Exploring a miniprotein interface with a peptidylprolyl isomerase

Our target is a eukaryotic peptidylprolyl isomerase, a kind of enzyme that speeds the cis-trans interconversion of peptide bonds preceding proline.

The target sequence is: MQTTGSGIQYQVTKQGDGGAKPPKGTKVKAHYTGWLKGFNDGPAFDSSRTKGRFFEFQAGVGQVIPGWDEMICDMTKGEARNIILPPNMAYGSRGAGGVIPPNATLYFEMELVDF

The site is a pocket lined by the target's Y32, F55, V64, I65, W68, Y91 and F108. Around it lie D46, a loop bearing K51 and R53, the G62 and Q63 stretch, and a glycine-rich loop running from R94 to I100.

Our starting binder has 94 residues: ESEEEELLEEFEEELEELEEELEEEFEEGEEGSEEISEIIERAFKLFARVYKVTGMKMDLLVYYYRLSKKLDDVNFKRFDKGFEEFVEEIERER

Co-folded model of the target and the binder:
């Protein structure tokens, strides 16, 4: 795994097209699965793949947690990554009641499907 | 599809309105007021509609994240507890 200056650990699991990365403000289509304990360790807290639809958001503008913004804006179309987000790049000490505990490290697989 | 996309855009506009209303309430120094409680109640009604359309918790987490940034600690704790109860409810309905 590689580690960013922000403390995110990631591993490219599928190469993208090597082309443009999403400019800030771009609406992207992504797939994800998220875990609290580790990749494929226990039940995912959610996944777009089981819903049969993409998750869409504007990249790089703070709509999503900082770790997602940093990762998606550094990916090319078709790229997938395993991503470990420290709490300060996720939901911090606040968490998100019922889903994300306080100070949780989050594990995501993420794929940039289209933009 | 295109109908779903239109609904999601309407939900986004509604969320932006809630964000603006929260900003206005705190700028006016009316922290912990009935107005903030009403905004939070409207937020959960929006969350229910969003989840019914998408079925993904990530949409809820996105909206939750954006609204939580607009709340002081006291109102955040109430919001967070309500979110926990909401998630428990939707998981029992699945």
């Amino acid at each position: 795994m590689q580690t960013t200056g922000s403390g995110i650990q990631y591993q490219v699991t599928k190469q993208g097209d090597g082309g443009a990365k999403p400019p800030k403000g771009t609406k992207v289509k992504a797939h994800y699965t998220g875990w609290l304990k580790g990749f494929n360790d226990g039940p995912a807290f959610d996944s777009s793949r089981t819903k049969g639809r993409f998750f869409e958001f504007q990249a790089g503008v703070g709509q999503v947690i900082p770790g997602w913004d940093e990762m998606i804006c550094d990916m090319t179309k078709g790229e997938a990554r395993n991503i470990i987000l420290p709490p300060n790049m996720a939901y911090g000490s606040r968490g998100a009641g019922g889903v994300i505990p306080p100070n949780a490290t989050l594990y995501f697989e993420m794929e940039l499907v289209d933009f | 599809e295109s109908e779903e996309e239109e609904l999601l855009e309407e939900f986004e506009e509604e969320l932006e309105e809630l964000e603006e209303e929260l900003e206005e309430e705190f700028e006016e120094g009316e922290e912990g007021s009935e107005e903030i409680s009403e905004i939070i109640e409207r937020a959960f009604k929006l969350f229910a509609r969003v989840y019914k359309v998408t079925g993904m918790k990530m949409d809820l987490l996105v909206y939750y994240y954006r609204l939580s940034k607009k709340l002081d600690d006291v109102n955040f704790k109430r919001f967070d507890k309500g979110f926990e109860e909401f998630v428990e409810e939707i998981e029992r309905e699945r």

Its third helix lies across the pocket, its fourth runs beside the glycine-rich loop, and its first reaches the rim. All the structures and binding effects here are computed, and none comes from experiment. Each trial makes one or more swaps in the binder and is compared with the best design so far, the incumbent.

Once Y65T is introduced, the predicted interaction with the target stays about the same. The tyrosine in the third helix lies against target V64, I65 and Y91, whereas the small threonine only grazes Y91, and nearby contacts with target G62, Q63 and R94 fade too. The contacts do not explain why so much loss is tolerated. The starting design remains the incumbent.

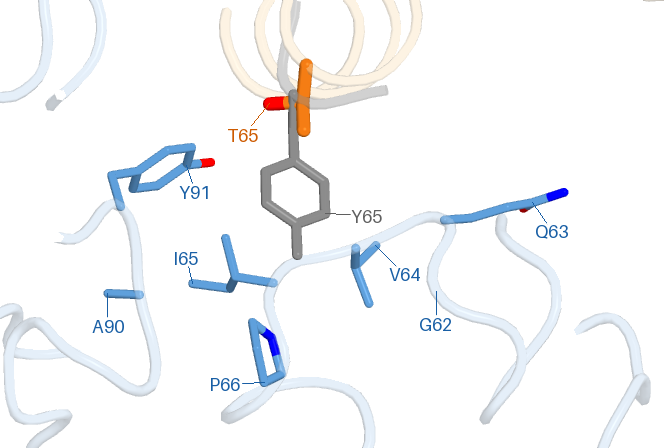
Y65T is shown near target V64, I65 and Y91, with the old side chain gray, the new one orange and the target's residues blue. In every panel, a dashed line is a polar contact in that particular model; a bond that most other predictions lack is treated as absent in the text.

The E12D variant shows essentially unchanged predicted binding. This first-helix glutamate only brushes target Q63, and the shorter aspartate makes no lasting contact. There was probably little to lose, and we keep E12.

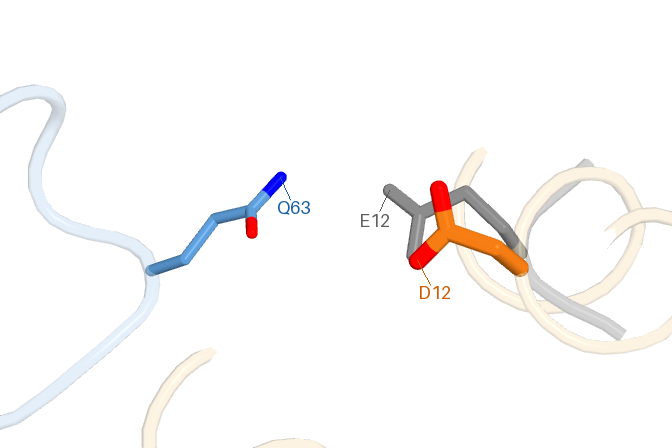
E12D is shown beside target Q63.

Computed for K69L: much the same binding to the target. The third-helix lysine donates a hydrogen bond to the backbone of target G62, which leucine cannot do. Elsewhere, binder E12 gains a hydrogen bond to target Q63 and binder L61 meets target F45, perhaps in compensation. The swap is left behind.

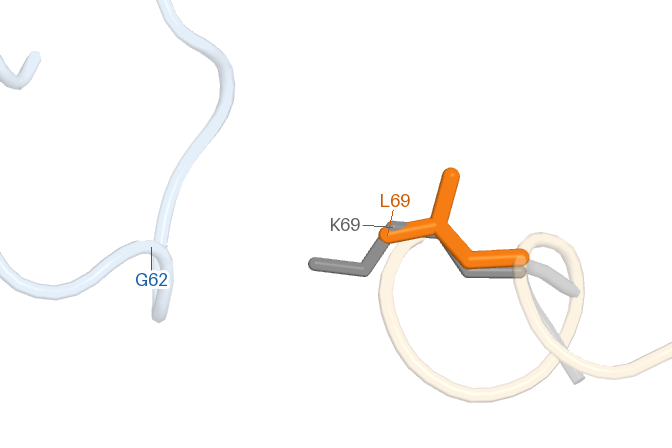
K69L is shown beside target G62.

Here K57R is examined. Predicted binding is largely unaffected by it. At the start of the third helix, both residues hydrogen-bond to the backbone of target F45, rest against target D46 and bond to it through their own main chain. One long cation seems to stand in for the other, and the incumbent stays.

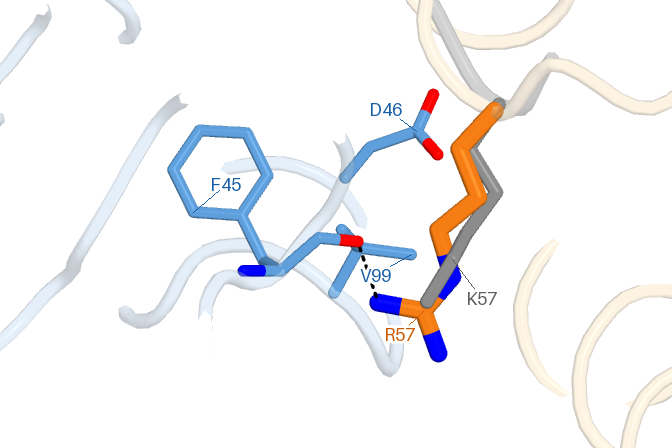
K57R is shown with target F45, D46 and V99.

Binding is evaluated for E12S/D72E/F83E, which is predicted to hurt it greatly. Positions 12 and 72 give up only faint contacts. In the fourth helix, F83 covers target A96 and G97; glutamate leaves A96 but forms a salt bridge with target R94 and a hydrogen bond to the G97 backbone. Binder V53 and S68 lose main-chain hydrogen bonds, and binder M56 leaves target F55. The new polar contacts may be poor payment for an aromatic ring, though no swap is isolated. We keep none of them.

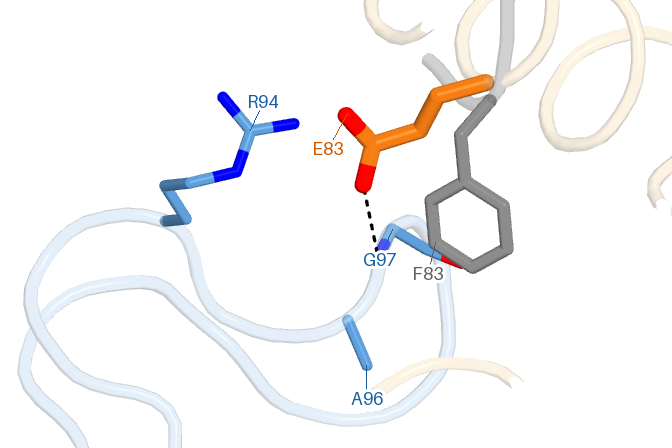
F83E is shown with target R94, A96 and G97, with the old binder laid onto the new pose.

Once V62S is introduced, the modelled interaction strengthens greatly. In the third helix, valine simply leans on target F55. Serine keeps that contact and adds a hydrogen bond to the backbone of target Q63, while binder E12 bonds to Q63 and binder M56 reaches target F54. A small hydroxyl plausibly suits this spot, where nonpolar surface meets exposed backbone. This design becomes the incumbent.

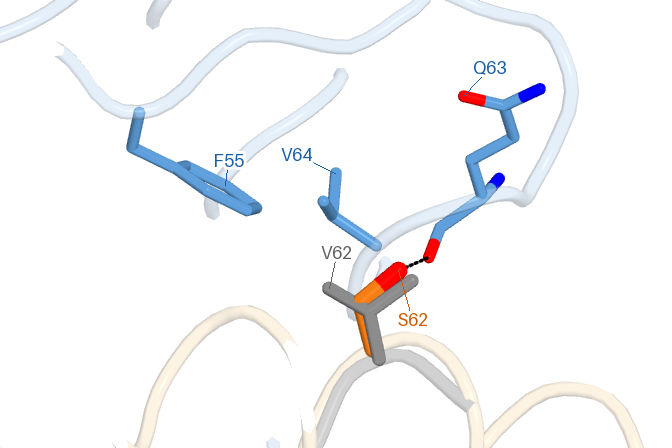
V62S is shown with target F55, Q63 and V64.

The R66N variant shows poorer predicted binding. One turn along the helix, arginine lies against target Q63. Asparagine keeps that contact and even bonds to the Q63 backbone, but binder E12 loses its bond to Q63 and binder T54 leaves target R53. The long arginine may help organize this rim, so an added hydrogen bond need not be a net gain. R66 stays.

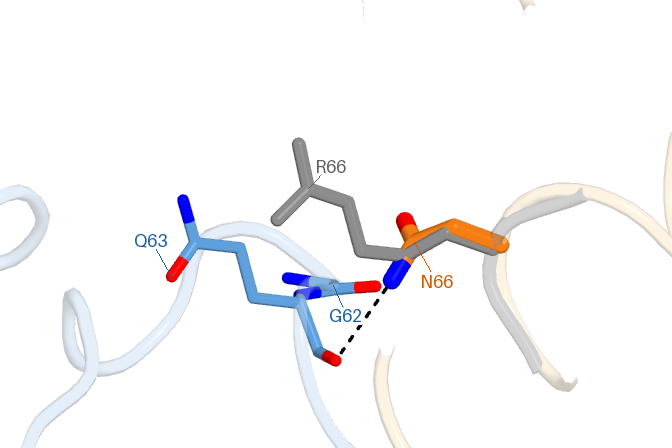
R66N is shown beside target G62 and Q63.

Computed for M58F/R66T/D72W: weaker binding to the target. Binder M58 sits deep among target Y32, F55, W68 and F108, and phenylalanine meets the same partners. Threonine at 66 hardly reaches target Q63, and loop position 72 stays at the fringe of target R94. Binder L61 gains contacts, but S62 and E12 lose their bonds to Q63. That disturbed rim echoes R66N, so we cannot pin the loss on the phenylalanine. The incumbent stands.

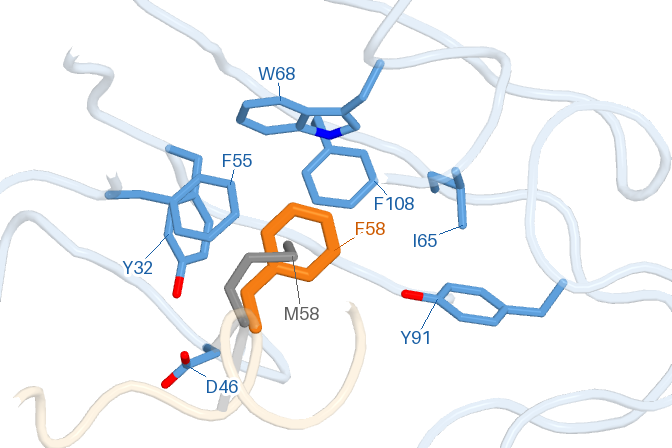
M58F is shown among target Y32, F55, W68 and F108.

Here M56N/S62V/Y64Q is examined. Predicted binding is diminished by it. In the loop before the third helix, M56 spreads over target Y32, S48, K51, R53, F54 and F55, a patch that the short, polar asparagine merely skims. Valine at 62 gives up the bond to target Q63, and glutamine at 64 keeps the tyrosine's contact with target A96. Undoing V62S could account for the loss by itself, so the cost of M56N is uncertain. All are set aside.

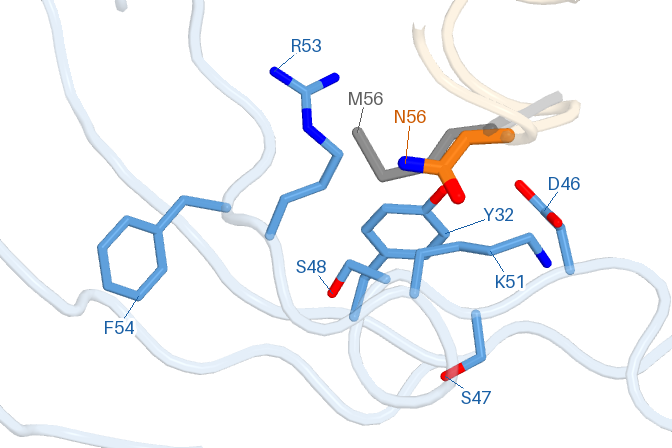
M56N is shown near target Y32, S48, K51, R53 and F54.

Binding is evaluated for E84K, which is predicted neither to help nor to hurt. Both side chains rest against target G97 and G98 from the fourth helix, although binder F83 slips off G97. Glycines offer no charged partner, which may be why reversing the charge matters so little. We keep E84.

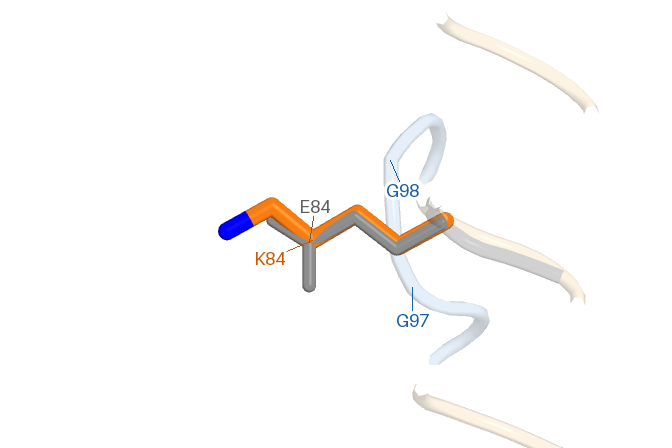
E84K is shown beside target G97 and G98.

Once Y65R is introduced, the predicted interaction weakens. Arginine bonds to the backbone of target G62 and V64 and still touches I65 and Y91. However, binder K69 loses its own bond to G62, binder S62 leaves target F55, and binder T54 leaves target R53. Since threonine was tolerated in the starting design, the trouble may be a positive charge at a nonpolar edge rather than the missing ring. Y65 stays.

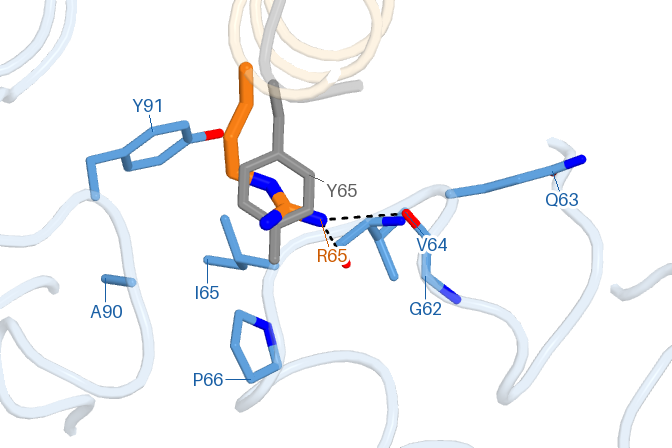
Y65R is shown with target G62, V64, I65 and Y91.

The F76K variant shows about the same predicted binding. From the fourth helix, either residue lies along target R94, and lysine's hydrocarbon stem can presumably replace the ring there. Binder V87 gains target G98 while binder Y65 loses target Y91. The incumbent is unchanged.

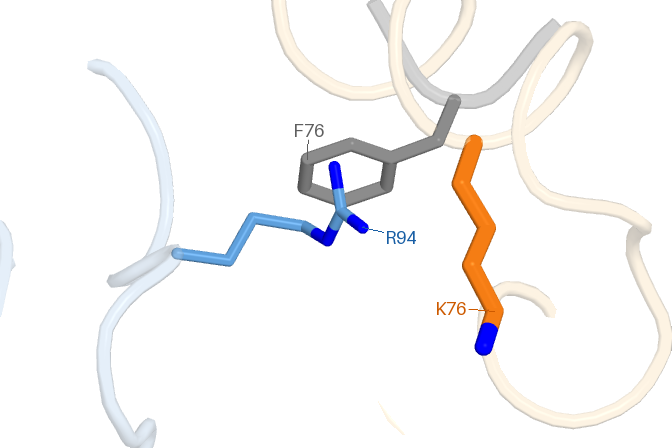
F76K is shown beside target R94.

Computed for Y64H: tighter binding to the target. Both rings reach from the third helix to target A96. With histidine, binder L61 picks up target F45, while binder S62 leaves target F55 and binder Y65 leaves target Y91. The smaller ring may let the helix settle differently, but the contacts give no clear reason for the gain. Y64H joins V62S in the new incumbent.

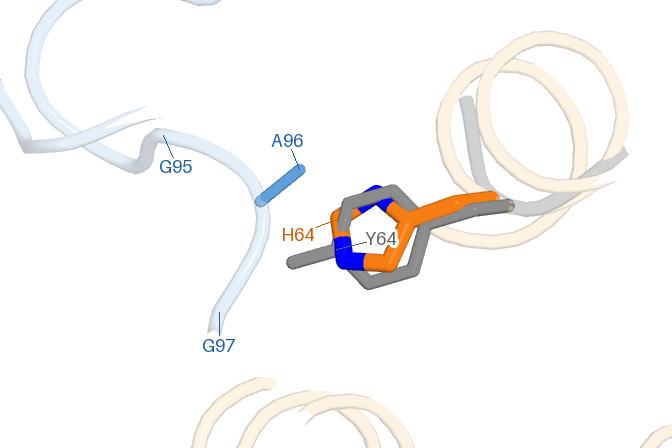
Y64H is shown with target G95, A96 and G97.

Here E1Q/Y65W/N75S is examined. Modelled binding is essentially unaffected by it. Positions 1 and 75 stay clear of the target. Tryptophan keeps the tyrosine's contacts with target V64, I65 and P66, adds Y91, and bonds to the backbone of G62 and V64, while binder E9 loses a salt bridge to target K27. The larger ring evidently fits but brings no net benefit in this combination, so we keep the incumbent.

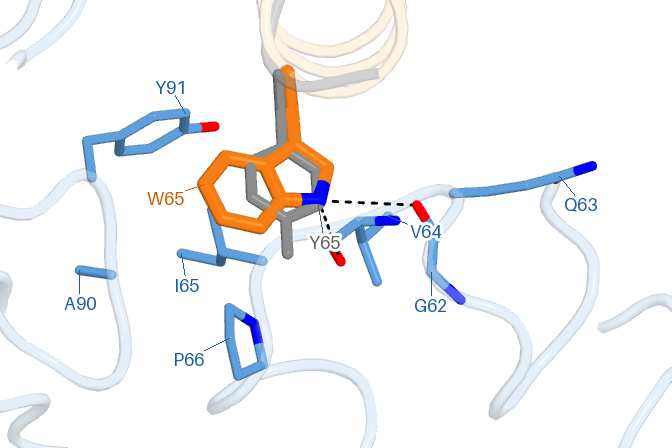
Y65W is shown with target G62, V64, I65, P66 and Y91.

Binding is evaluated for D59L/R66E/E84D, which is predicted to hurt it. Leucine at 59, in the third helix, touches target F55 as aspartate did. Glutamate at 66 still meets target Q63, and aspartate at 84 adds a bond to the backbone of target G98. Binder E9 loses target K27, and binder M56 loses target S48. Replacing R66 is again a suspect, though these contacts cannot assign the blame. None is carried forward.

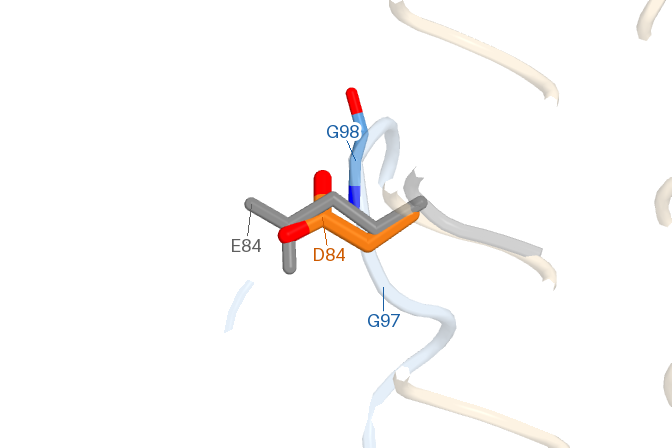
E84D is shown beside target G97 and G98.

Once T54S/M58S/Y65I is introduced, the predicted interaction weakens sharply. Serine at 58 bonds to target Y32 and still touches F55, but no longer reaches W68 or F108. In the second helix, serine at 54 loosens the contact with target R53, and isoleucine at 65 trades target V64, I65 and P66 for Y91. An unfilled aromatic pocket is the likeliest cause, although the swaps are not separated. The incumbent holds.

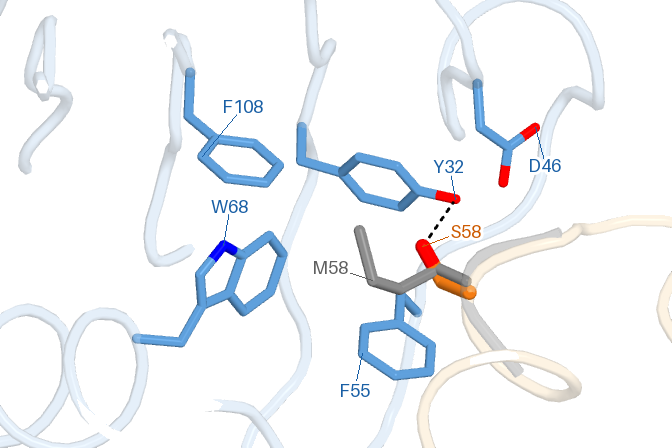
M58S is shown among target Y32, D46, F55, W68 and F108.

The E9I variant shows practically unchanged predicted binding. The first-helix glutamate forms a salt bridge with target K27, and isoleucine makes no persistent contact. Ion pairs at a solvent-exposed rim often contribute little, which may apply here. We keep E9.

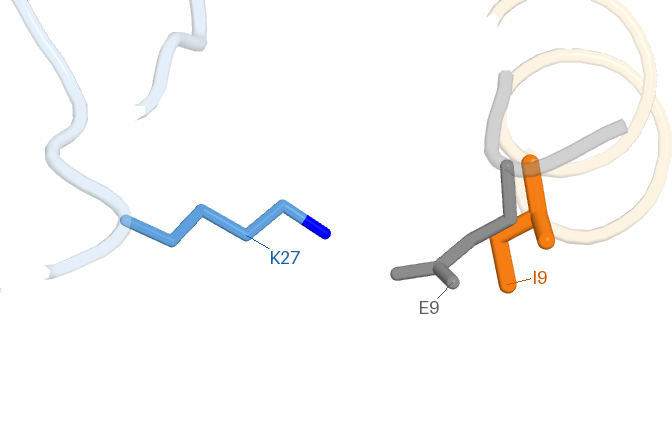
E9I is shown beside target K27.

Computed for E4Y/L15I/K57I: tighter binding to the target. In the first helix, tyrosine at 4 lies against target R53 in place of a salt bridge, and position 15 stays off the interface. Isoleucine at 57 gives up the bond to target F45, retains the contacts with D46 and reaches V99. Binder L8 now meets target E56, binder L61 bonds through its main chain to target Y91, and binder E5 takes over target K27 from E9. Added nonpolar contact may explain the gain, but no single swap can claim it. All three enter the incumbent.

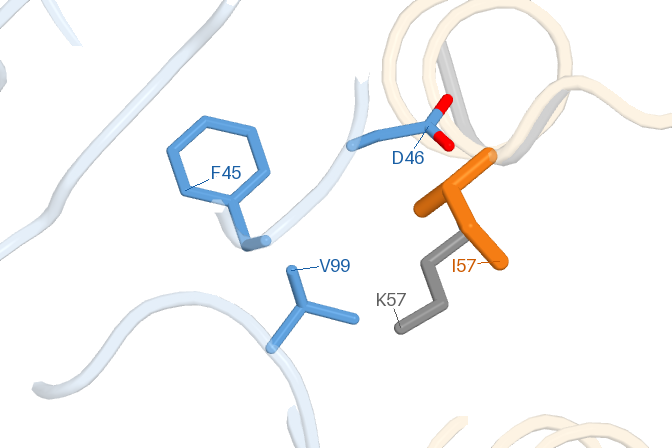
K57I is shown with target F45, D46 and V99.

Here E12Q/H64N/L71F is examined. Predicted binding is little affected by it. Glutamine at 12 preserves the hydrogen bond to target Q63, and loop position 71 keeps its main-chain bond to target R94. Asparagine at 64 only grazes target Y91, G95 and A96. Binder Y65 regains target Y91, while binder S62 and K69 lose their bonds to the target backbone, so even the serine's bond appears dispensable in this setting. The incumbent stays.

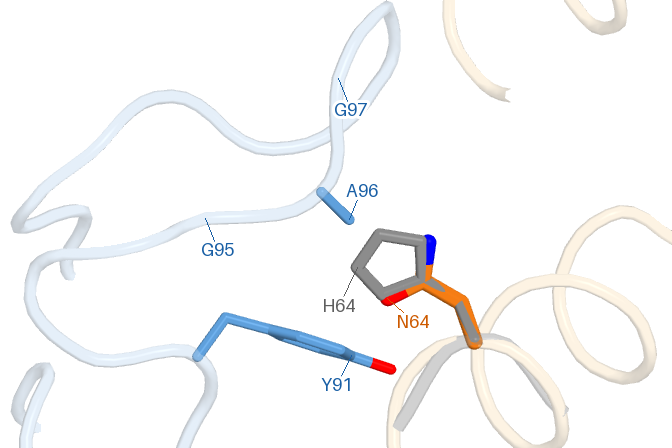
H64N is shown with target Y91, G95, A96 and G97.

The best design overall carries E4Y/L15I/K57I/V62S/Y64H. It is predicted to bind far better than the start, and its interface is modelled with confidence.

Its sequence is: ESEYEELLEEFEEEIEELEEELEEEFEEGEEGSEEISEIIERAFKLFARVYKVTGMIMDLLSYHYRLSKKLDDVNFKRFDKGFEEFVEEIERER

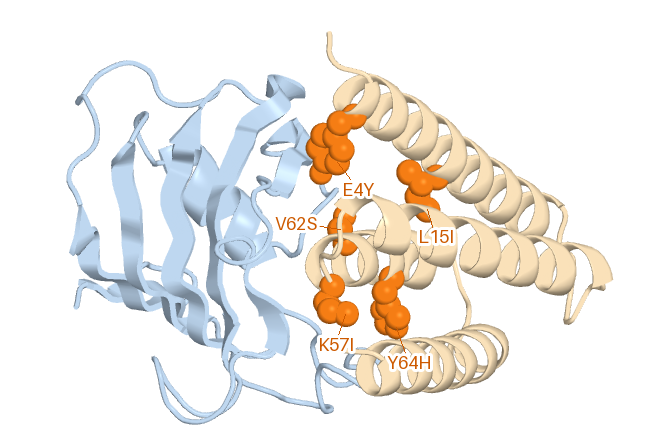
The final complex is shown with the target pale blue, the binder pale orange and the side chains that differ from the start as orange spheres.

So what does this target want from a binder? The predictions favor a substantial nonpolar side chain at binder position 58, as with methionine, reaching target W68 and F108. Around it, binder M56 covers target Y32 and F55, L61 meets target F45, Y91, V99 and I100, and F83 lies on target A96. Main-chain hydrogen bonds to target D46, R53 and R94 accompany this core. Designs that put small or polar residues at 56, 58 or 83 fare worse, though always alongside other swaps.

The clearest single preferences are for a small hydroxyl at binder position 62, beside the backbone of target Q63, and for histidine over tyrosine at 64. The predictions also favor keeping the long arginine at 66 and, as a set, Y4, I15 and I57. Position 65 tolerates neutral side chains of quite different sizes, while 9, 69, 76 and 84 accept the single swaps tried. What the predictions discourage is arginine at 65, a shorter residue at 66, and giving up nonpolar contact in the core for an extra hydrogen bond or salt bridge.